# Nanobody design against a Geovibrionaceae DsrE family protein

Target, a DsrE family protein from Geovibrionaceae: MTDQTIVVHLSSDDPYKAGKAIRFAKRSLDHAEQSVIYLSAQGVKVVQRSSGGFTIPGTETNSLDAIREFLKDGGQIYAGKDCLKIFQIQPTDIIAGCEQADPAITFKYLMAENTKMISW

Starting nanobody, numbered sequentially rather than by an antibody scheme: DVQLVESGGGSVQAGGSLRLSCAASGRTGGIFAMAWFRQAPGKEREFVVAIDLRDGGTSYADSVKGRFTISVDNAKDTVYLQMNSLKPEDTAVYYCAALAIRENEGRVSVYWGLGTQVTVSS

All structures and binding outcomes described here come from computation, and none has been measured.

1. The first mutant is p.Phe32Tyr + p.Ala98Leu + p.Gly106Ile. In the starting design, which serves as the template, CDR1 Phe32 rests against target His9, CDR3 Ala98 grazes target Phe107, and Gly106 makes a backbone hydrogen bond with target Ser119. The mutant is predicted to bind worse and is dropped. Its position on the target is uncertain, so new contacts cannot be read. All three side chains grow, and crowding at any of them is possible.

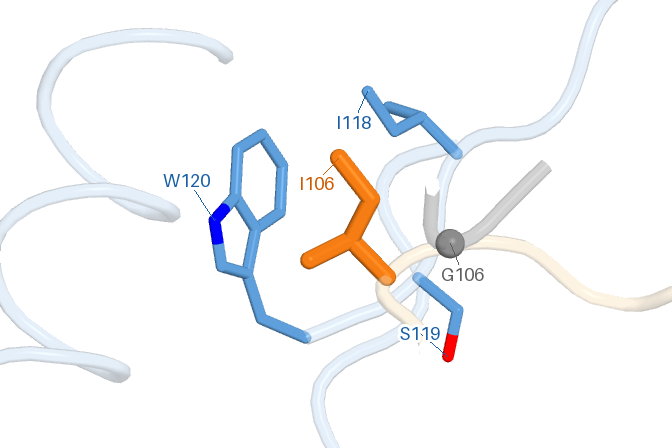
The p.Gly106Ile change near target Ile118, Ser119 and Trp120, with the old side chain in gray, the new one in orange and target residues in blue. Dashes in these pictures mark polar contacts in a single prediction; the text goes by what most predictions agree on, which may be fewer bonds.

2. In p.Phe32Asp + p.Arg107Tyr, the residues replaced are the ring against target His9 and a CDR3 arginine that brushes target Met117. The modelled interaction gets weaker, and the template stays. No reliable complex emerges. A small, charged aspartate would cover His9 poorly, though the tyrosine could also be responsible.

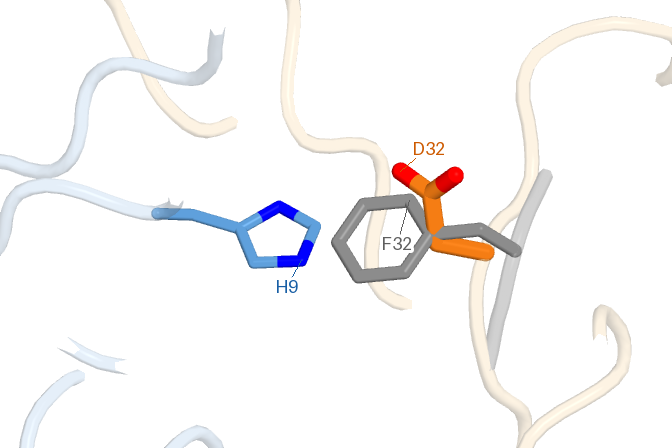
The p.Phe32Asp change beside target His9, with the mutant laid onto the template's pose.

3. Next comes p.Met34Ala + p.Asp52Glu + p.Gly106His. CDR1 Met34 only skims target Phe107, CDR2 Asp52 lies against target Pro103, and Gly106 pairs with the backbone of target Ser119. Predicted binding improves, making this the template. His106 keeps the pairing, adds a hydrogen bond to the Ser119 backbone, and meets target Ile118 and Trp120. Ala34 remains marginal, while Glu52 lightly touches target Ser40 and Pro103. The histidine, able both to pack and to hydrogen-bond along this strand, is the likeliest contributor, but it is not tested alone.

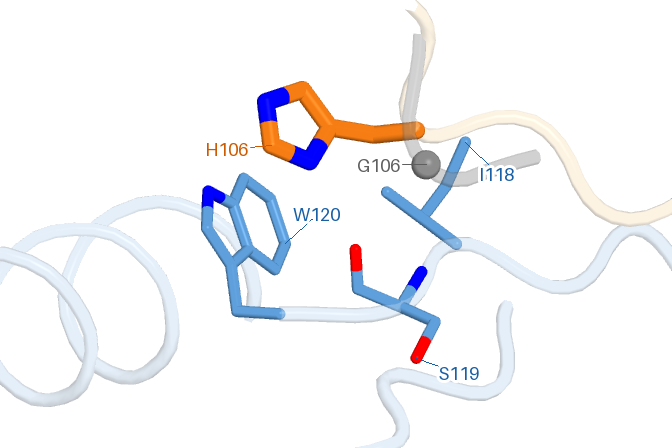
The p.Gly106His change with target Ile118, Ser119 and Trp120.

4. The single change p.Arg54Leu removes a CDR2 arginine that hydrogen-bonds to target Ser11. This mutant is predicted to bind worse and is not kept. Leu54 makes only glancing contact with target His9, Ser11, Ser40 and Ala41, although the binder's Glu52 settles against Ser40. This largely polar patch probably favors a long hydrogen-bond donor over a shorter hydrocarbon.

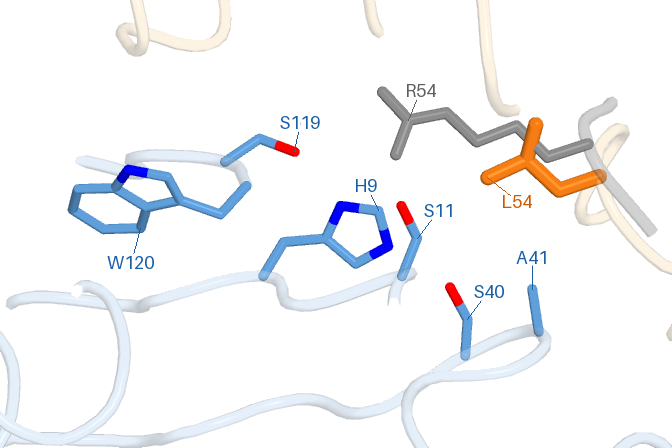
The p.Arg54Leu change among target His9, Ser11, Ser40 and Ala41.

5. With p.Ala35Glu + p.Arg54Glu, acids replace the CDR1 alanine against target Phe107 and the arginine bonded to target Ser11. The modelled interaction gets much weaker, so the template stands. The binder has no dependable placement. Glu35 would probably bury a charge against an aromatic ring, and Glu54 cannot donate hydrogen bonds as arginine does.

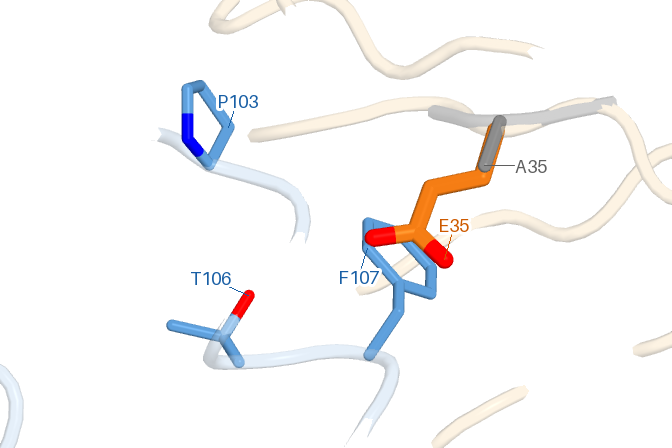
The p.Ala35Glu change near target Pro103, Thr106 and Phe107, with the mutant laid onto the template's pose.

6. Mutant p.Asp55Phe + p.Arg107Leu + p.Ser109Thr spans two loops. CDR2 Asp55 contacts target Cys83, CDR3 Arg107 sits near the like charge of target Lys116, and Ser109 has no lasting partner. Predicted binding is essentially unchanged, and the template is retained. Phe55 reaches target Ala41, Cys83 and Ile86, Leu107 just brushes target Met117, and Thr109 finds no steady contact. The added hydrophobic contact and the removed repulsion look helpful, so the contacts do not explain the tie.

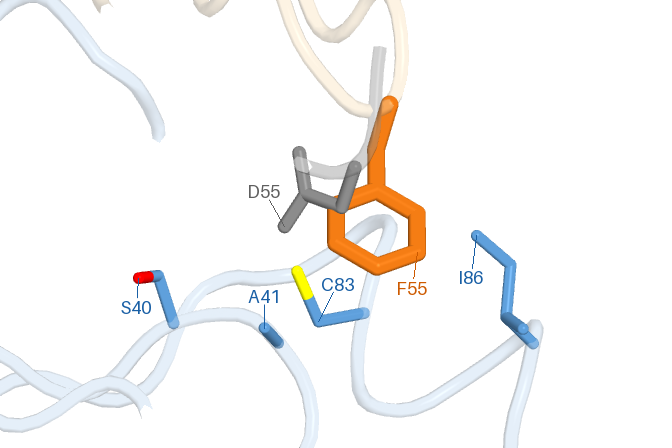
The p.Asp55Phe change with target Ser40, Ala41, Cys83 and Ile86.

7. On its own, p.Ala33Ser adds a hydroxyl to a CDR1 residue lying against target Phe107. The modelled interaction holds about level, and the change is not adopted here. Ser33 keeps the same contact, suggesting that either small side chain fits.

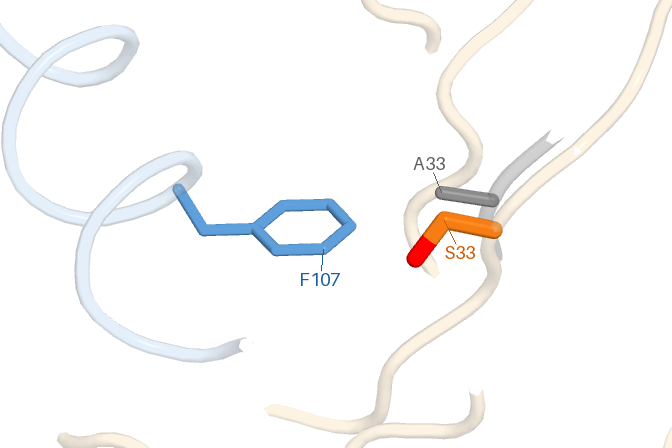
The p.Ala33Ser change beside target Phe107.

8. Three side chains grow in p.Ala35Phe + p.Ser59Met + p.Val108Trp. Ala35 faces target Phe107, and CDR2 Ser59 hydrogen-bonds to target Asp102 while touching Pro103. CDR3 Val108 pairs with the backbone of target Met117 and lies against that residue and Ile118. The mutant is predicted to bind far worse and is discarded. Its docking is unresolved. The two large rings may not fit sites that held small residues, and methionine gives up the serine's hydroxyl.

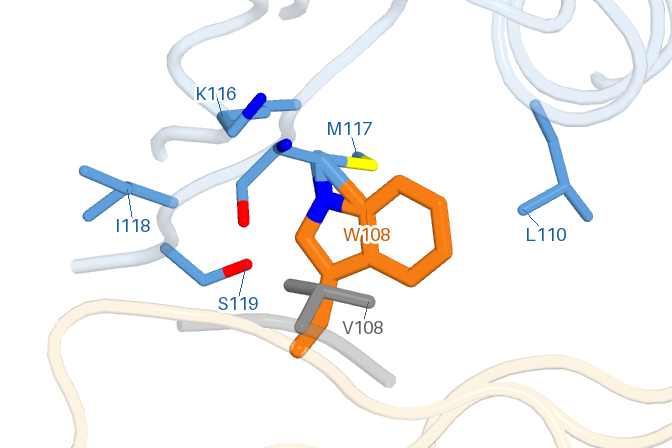
The p.Val108Trp change near target Leu110, Met117, Ile118 and Ser119.

9. The pair p.Leu99Arg + p.Val110Ala alters CDR3, where Leu99 covers target Phe107 and Leu110, and Val110 also meets the target's Leu110. Binding weakens in the model, leaving the template in place. No trustworthy arrangement is found. Plausibly, this hydrophobic helix face is poorly served by a new charge, a shortened side chain, or both.

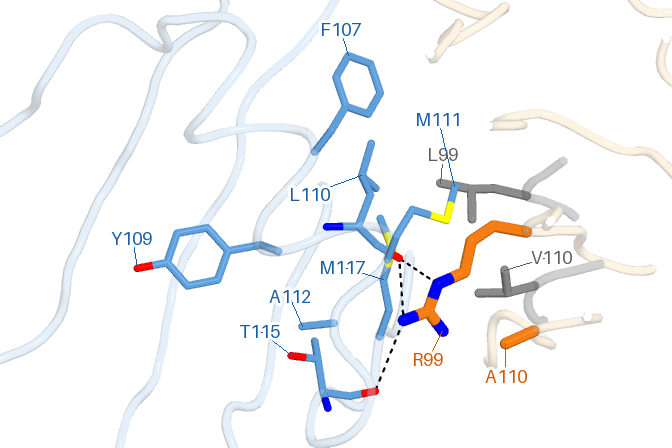
The p.Leu99Arg and p.Val110Ala changes near target Phe107, Leu110 and Met111.

10. In p.Asp55Phe + p.Ile101Thr + p.Val110Leu, the outgoing Asp55 touches target Cys83, CDR3 Ile101 touches target Ser119, and Val110 touches target Leu110. The modelled interaction gets stronger, and all three changes enter the template. Phe55 lies among target Ala41, Cys83, Ile86 and Phe87, while the binder's new Leu110 spans target Phe107, Leu110 and Met111. Thr101 makes no stable contact. Elsewhere, binder Leu99 gains target Thr106, and binder Arg107 gains target Lys116. Fuller hydrophobic coverage is the probable reason. Since Phe55 brought no net gain in mutant 6, the leucine may matter more, though neither is isolated.

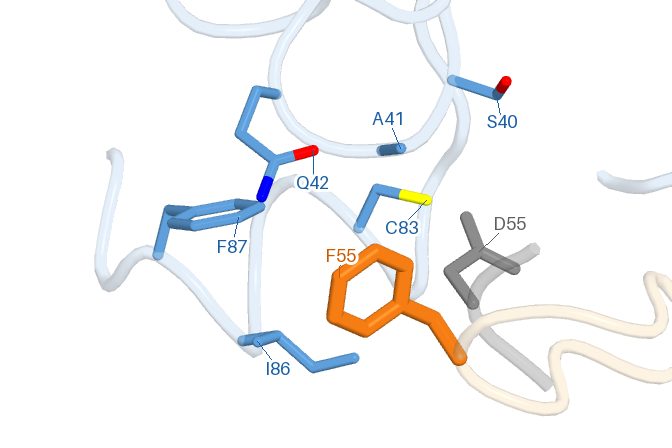
The p.Asp55Phe change with target Ala41, Cys83, Ile86 and Phe87.

11. CDR2 is reworked by p.Ala50Phe + p.Phe55Met + p.Thr58Tyr. Ala50 sits against target Pro103 and Phe107, Phe55 occupies the patch around target Ile86, and the backbone of Thr58 hydrogen-bonds to target Asp82. Predicted binding falls sharply, and the mutant is set aside. The model cannot place it with confidence. A ring at 50 may overfill a tight space, although the other changes could share the blame.

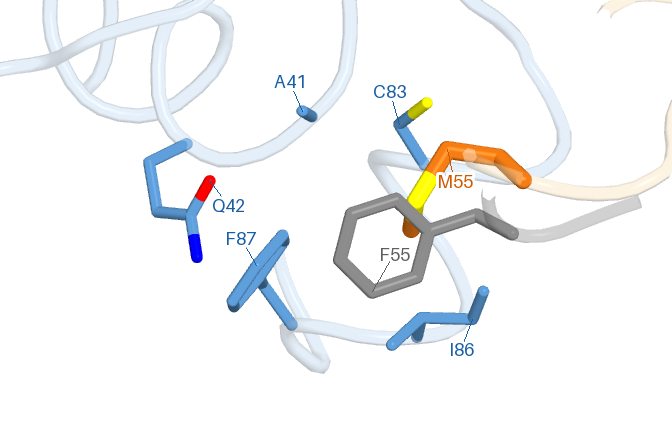
The p.Phe55Met change near target Ala41, Gln42, Cys83, Ile86 and Phe87.

12. At the base of CDR3, p.Ala97Met + p.Ala98Ile replaces one alanine that presses against target Phe107 and another that only grazes it. The mutant is predicted to bind much worse, so the template carries on. Without a settled complex the cause is uncertain, but extra bulk could crowd Phe107 or distort the foot of the loop. Mutant 1, which also enlarges position 98, is consistent with this.

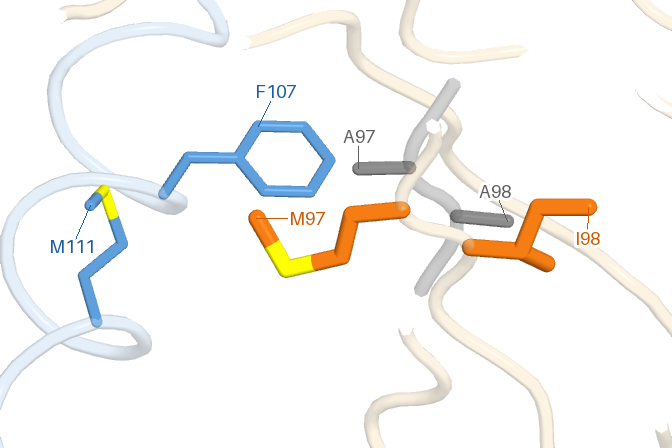
The p.Ala97Met and p.Ala98Ile changes near target Phe107 and Met111.

13. Mutant p.Glu52Leu + p.Leu110Met replaces a glutamate that now hydrogen-bonds to target Ser40 and touches Pro103, along with the binder leucine spanning target Phe107, Leu110 and Met111. The modelled interaction gets weaker, and neither change is kept. Met110 retains the same partners. Leu52 still reaches Pro103 but cannot make the hydrogen bond, and binder Phe55 loses target Cys83. The missing polar contact seems the likelier cause.

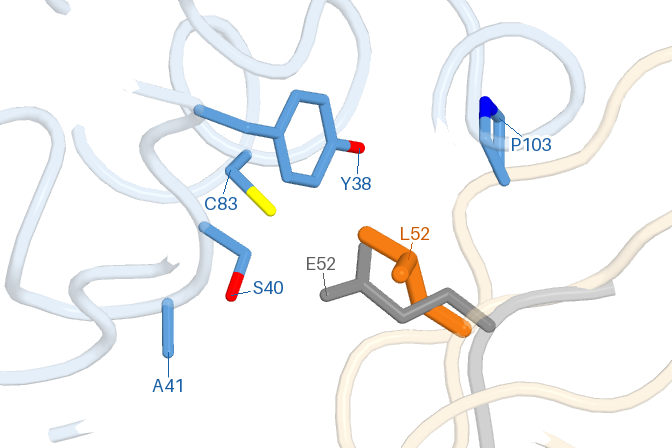
The p.Glu52Leu change with target Tyr38, Ser40 and Pro103.

14. Three side chains shrink in p.Arg54Lys + p.Leu99Val + p.His106Gly. Arg54 at this stage only skims target Ser11 and Ala41, while Leu99 covers target Thr106, Phe107 and Leu110. His106 hydrogen-bonds to target Ser119 and leans on Trp120. A large drop in predicted binding rules the mutant out. Its binding mode is unclear, but valine may fall short of the helix, and glycine has no side chain to offer Trp120.

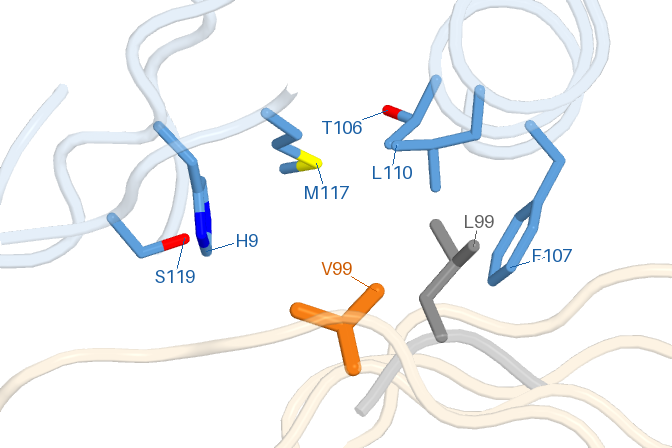
The p.Leu99Val change near target Thr106, Phe107 and Leu110.

15. For p.Gly57Asn + p.Ser59Met + p.Arg107Gly, the original contacts are CDR2 Gly57 faintly touching target Asp82 and Pro103, Ser59 bonded to target Asp102, and Arg107 against the like-charged target Lys116. The modelled interaction gets far weaker, and the template is unchanged. No convincing complex forms in the model. Met59 appears in mutant 8 too, which casts suspicion on losing the Asp102 bond without proving the point. Glycine at 107 may also loosen CDR3.

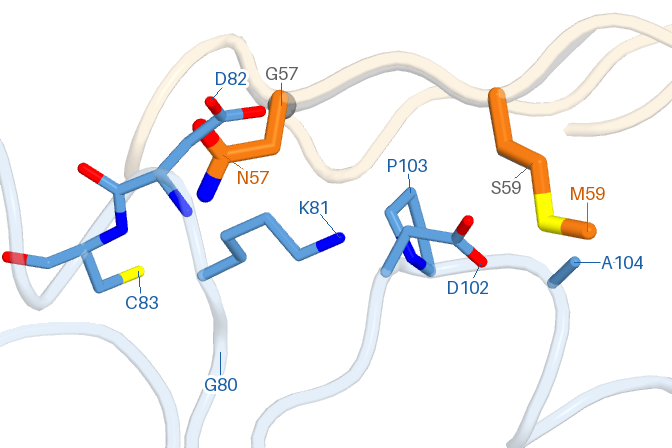
The p.Ser59Met and p.Gly57Asn changes near target Asp82, Asp102 and Pro103, with the mutant laid onto the template's pose.

16. The change p.Ala33Ser is made on the current template, where Ala33 still lies against target Phe107. This mutant is predicted to bind better and becomes the template. Ser33 shows the same contact and no new hydrogen bond to the target, so the contacts leave the gain unexplained. Given the tie in mutant 7, the benefit may depend on the changes adopted since.

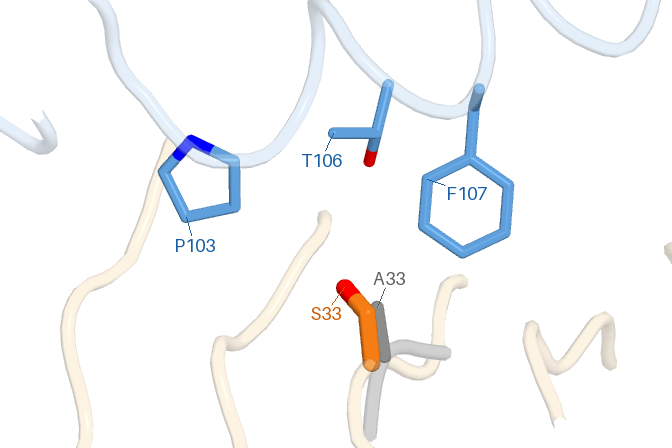
The p.Ala33Ser change with target Pro103, Thr106 and Phe107.

17. In p.Gly57Pro + p.Arg107Leu, the residues replaced are the glycine just reaching target Asp82 and Pro103 and the arginine beside target Lys116. The modelled interaction gets much stronger, and both changes join the template. Pro57 sits firmly against Asp82 and Pro103, and Leu107 meets target Ile118. Binder Glu52 gains contact with target Tyr38 and His106 rests on target Trp120, while Phe55 lets go of target Cys83. Proline probably stiffens CDR2 as it adds contact, and leucine trades charge repulsion for hydrophobic packing. Leu107 was also in the neutral mutant 6, so it may need this context.

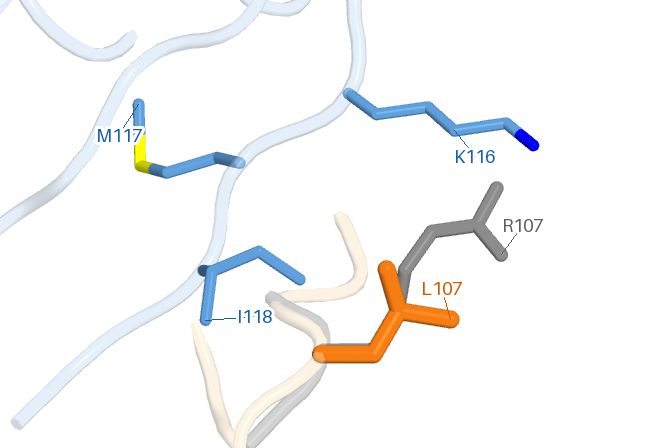
The p.Arg107Leu change with target Lys116, Met117 and Ile118.

18. Mutant p.Glu52Asp + p.Pro57Gly + p.His106Gly restores three starting residues. Glu52 hydrogen-bonds to target Tyr38 and touches Pro103, Pro57 contacts target Asp82 and Pro103, and His106 engages target Ser119 and Trp120. It is predicted to bind far worse and is not adopted. Asp52 and Gly57 keep only faint contacts, and Gly106 retains just the backbone pairing. Binder Arg54 trades target Ala41 for a Ser11 hydrogen bond, and binder Glu105 reaches Trp120, but Phe55 and Leu107 lose target Gln42 and Ile118, respectively. The three replaced side chains appear to matter as a group, with their shares unknown.

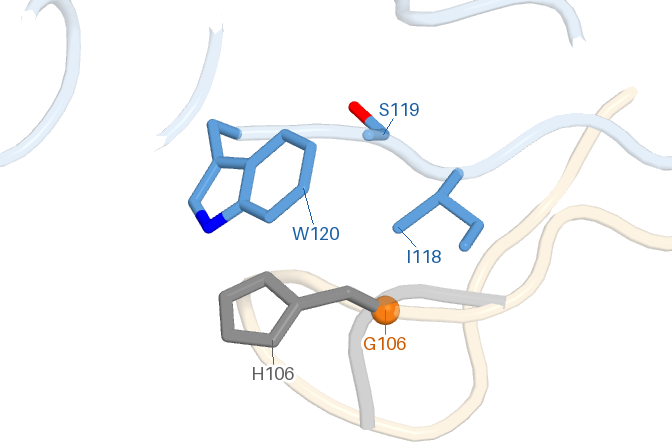
The p.His106Gly change with target Ile118, Ser119 and Trp120.

The best design overall is mutant 17, which has a confidently modelled interface and is predicted to bind far better than the start. It carries p.Ala33Ser + p.Met34Ala + p.Asp52Glu + p.Asp55Phe + p.Gly57Pro + p.Ile101Thr + p.Gly106His + p.Arg107Leu + p.Val110Leu.

Final sequence: DVQLVESGGGSVQAGGSLRLSCAASGRTGGIFSAAWFRQAPGKEREFVVAIELRFGPTSYADSVKGRFTISVDNAKDTVYLQMNSLKPEDTAVYYCAALATRENEHLVSLYWGLGTQVTVSS

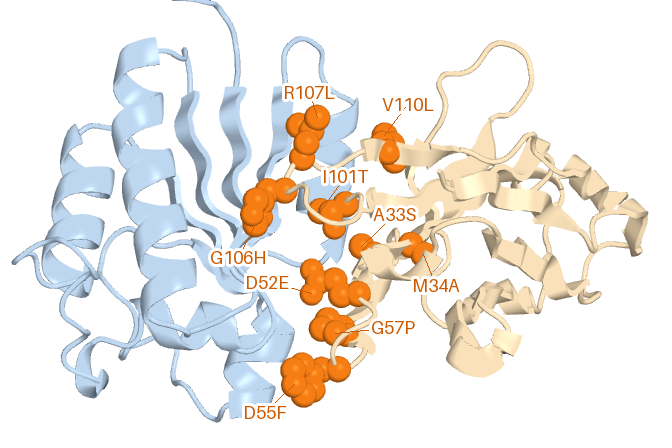
The whole final complex, with the target in pale blue, the binder in pale orange and side chains that differ from the start as orange spheres.

The predictions favor a binder that closely surrounds target Phe107 and covers its helical neighbors Ala104, Leu110 and Met111. That means small residues at binder positions 33, 35, 50 and 97, leucines at 99 and 110, and the framework aromatics Phe37, Phe47 and Trp112. Along the target strand from Met117 to Trp120, they favor backbone pairing through binder Val108 and His106, with the histidine ring on Trp120 and an uncharged Leu107 against Ile118.

In CDR2, the favored chemistry is mixed. Glu52 hydrogen-bonds to target Tyr38, Arg54 to target Gln42 and Ser59 to target Asp102, while Phe55 covers target Ile86 and Phe87 and Pro57 meets target Asp82 and Pro103. In CDR1, Phe32 stays against target His9.

The models argue against bulk at binder positions 35, 50, 97 and 98, charges facing the hydrophobic helix, hydrophobic replacements at 52, 54 and 59, and a return to glycine at 106. Only positions 33 and 54 are changed alone, so the remaining preferences are inferred from combinations.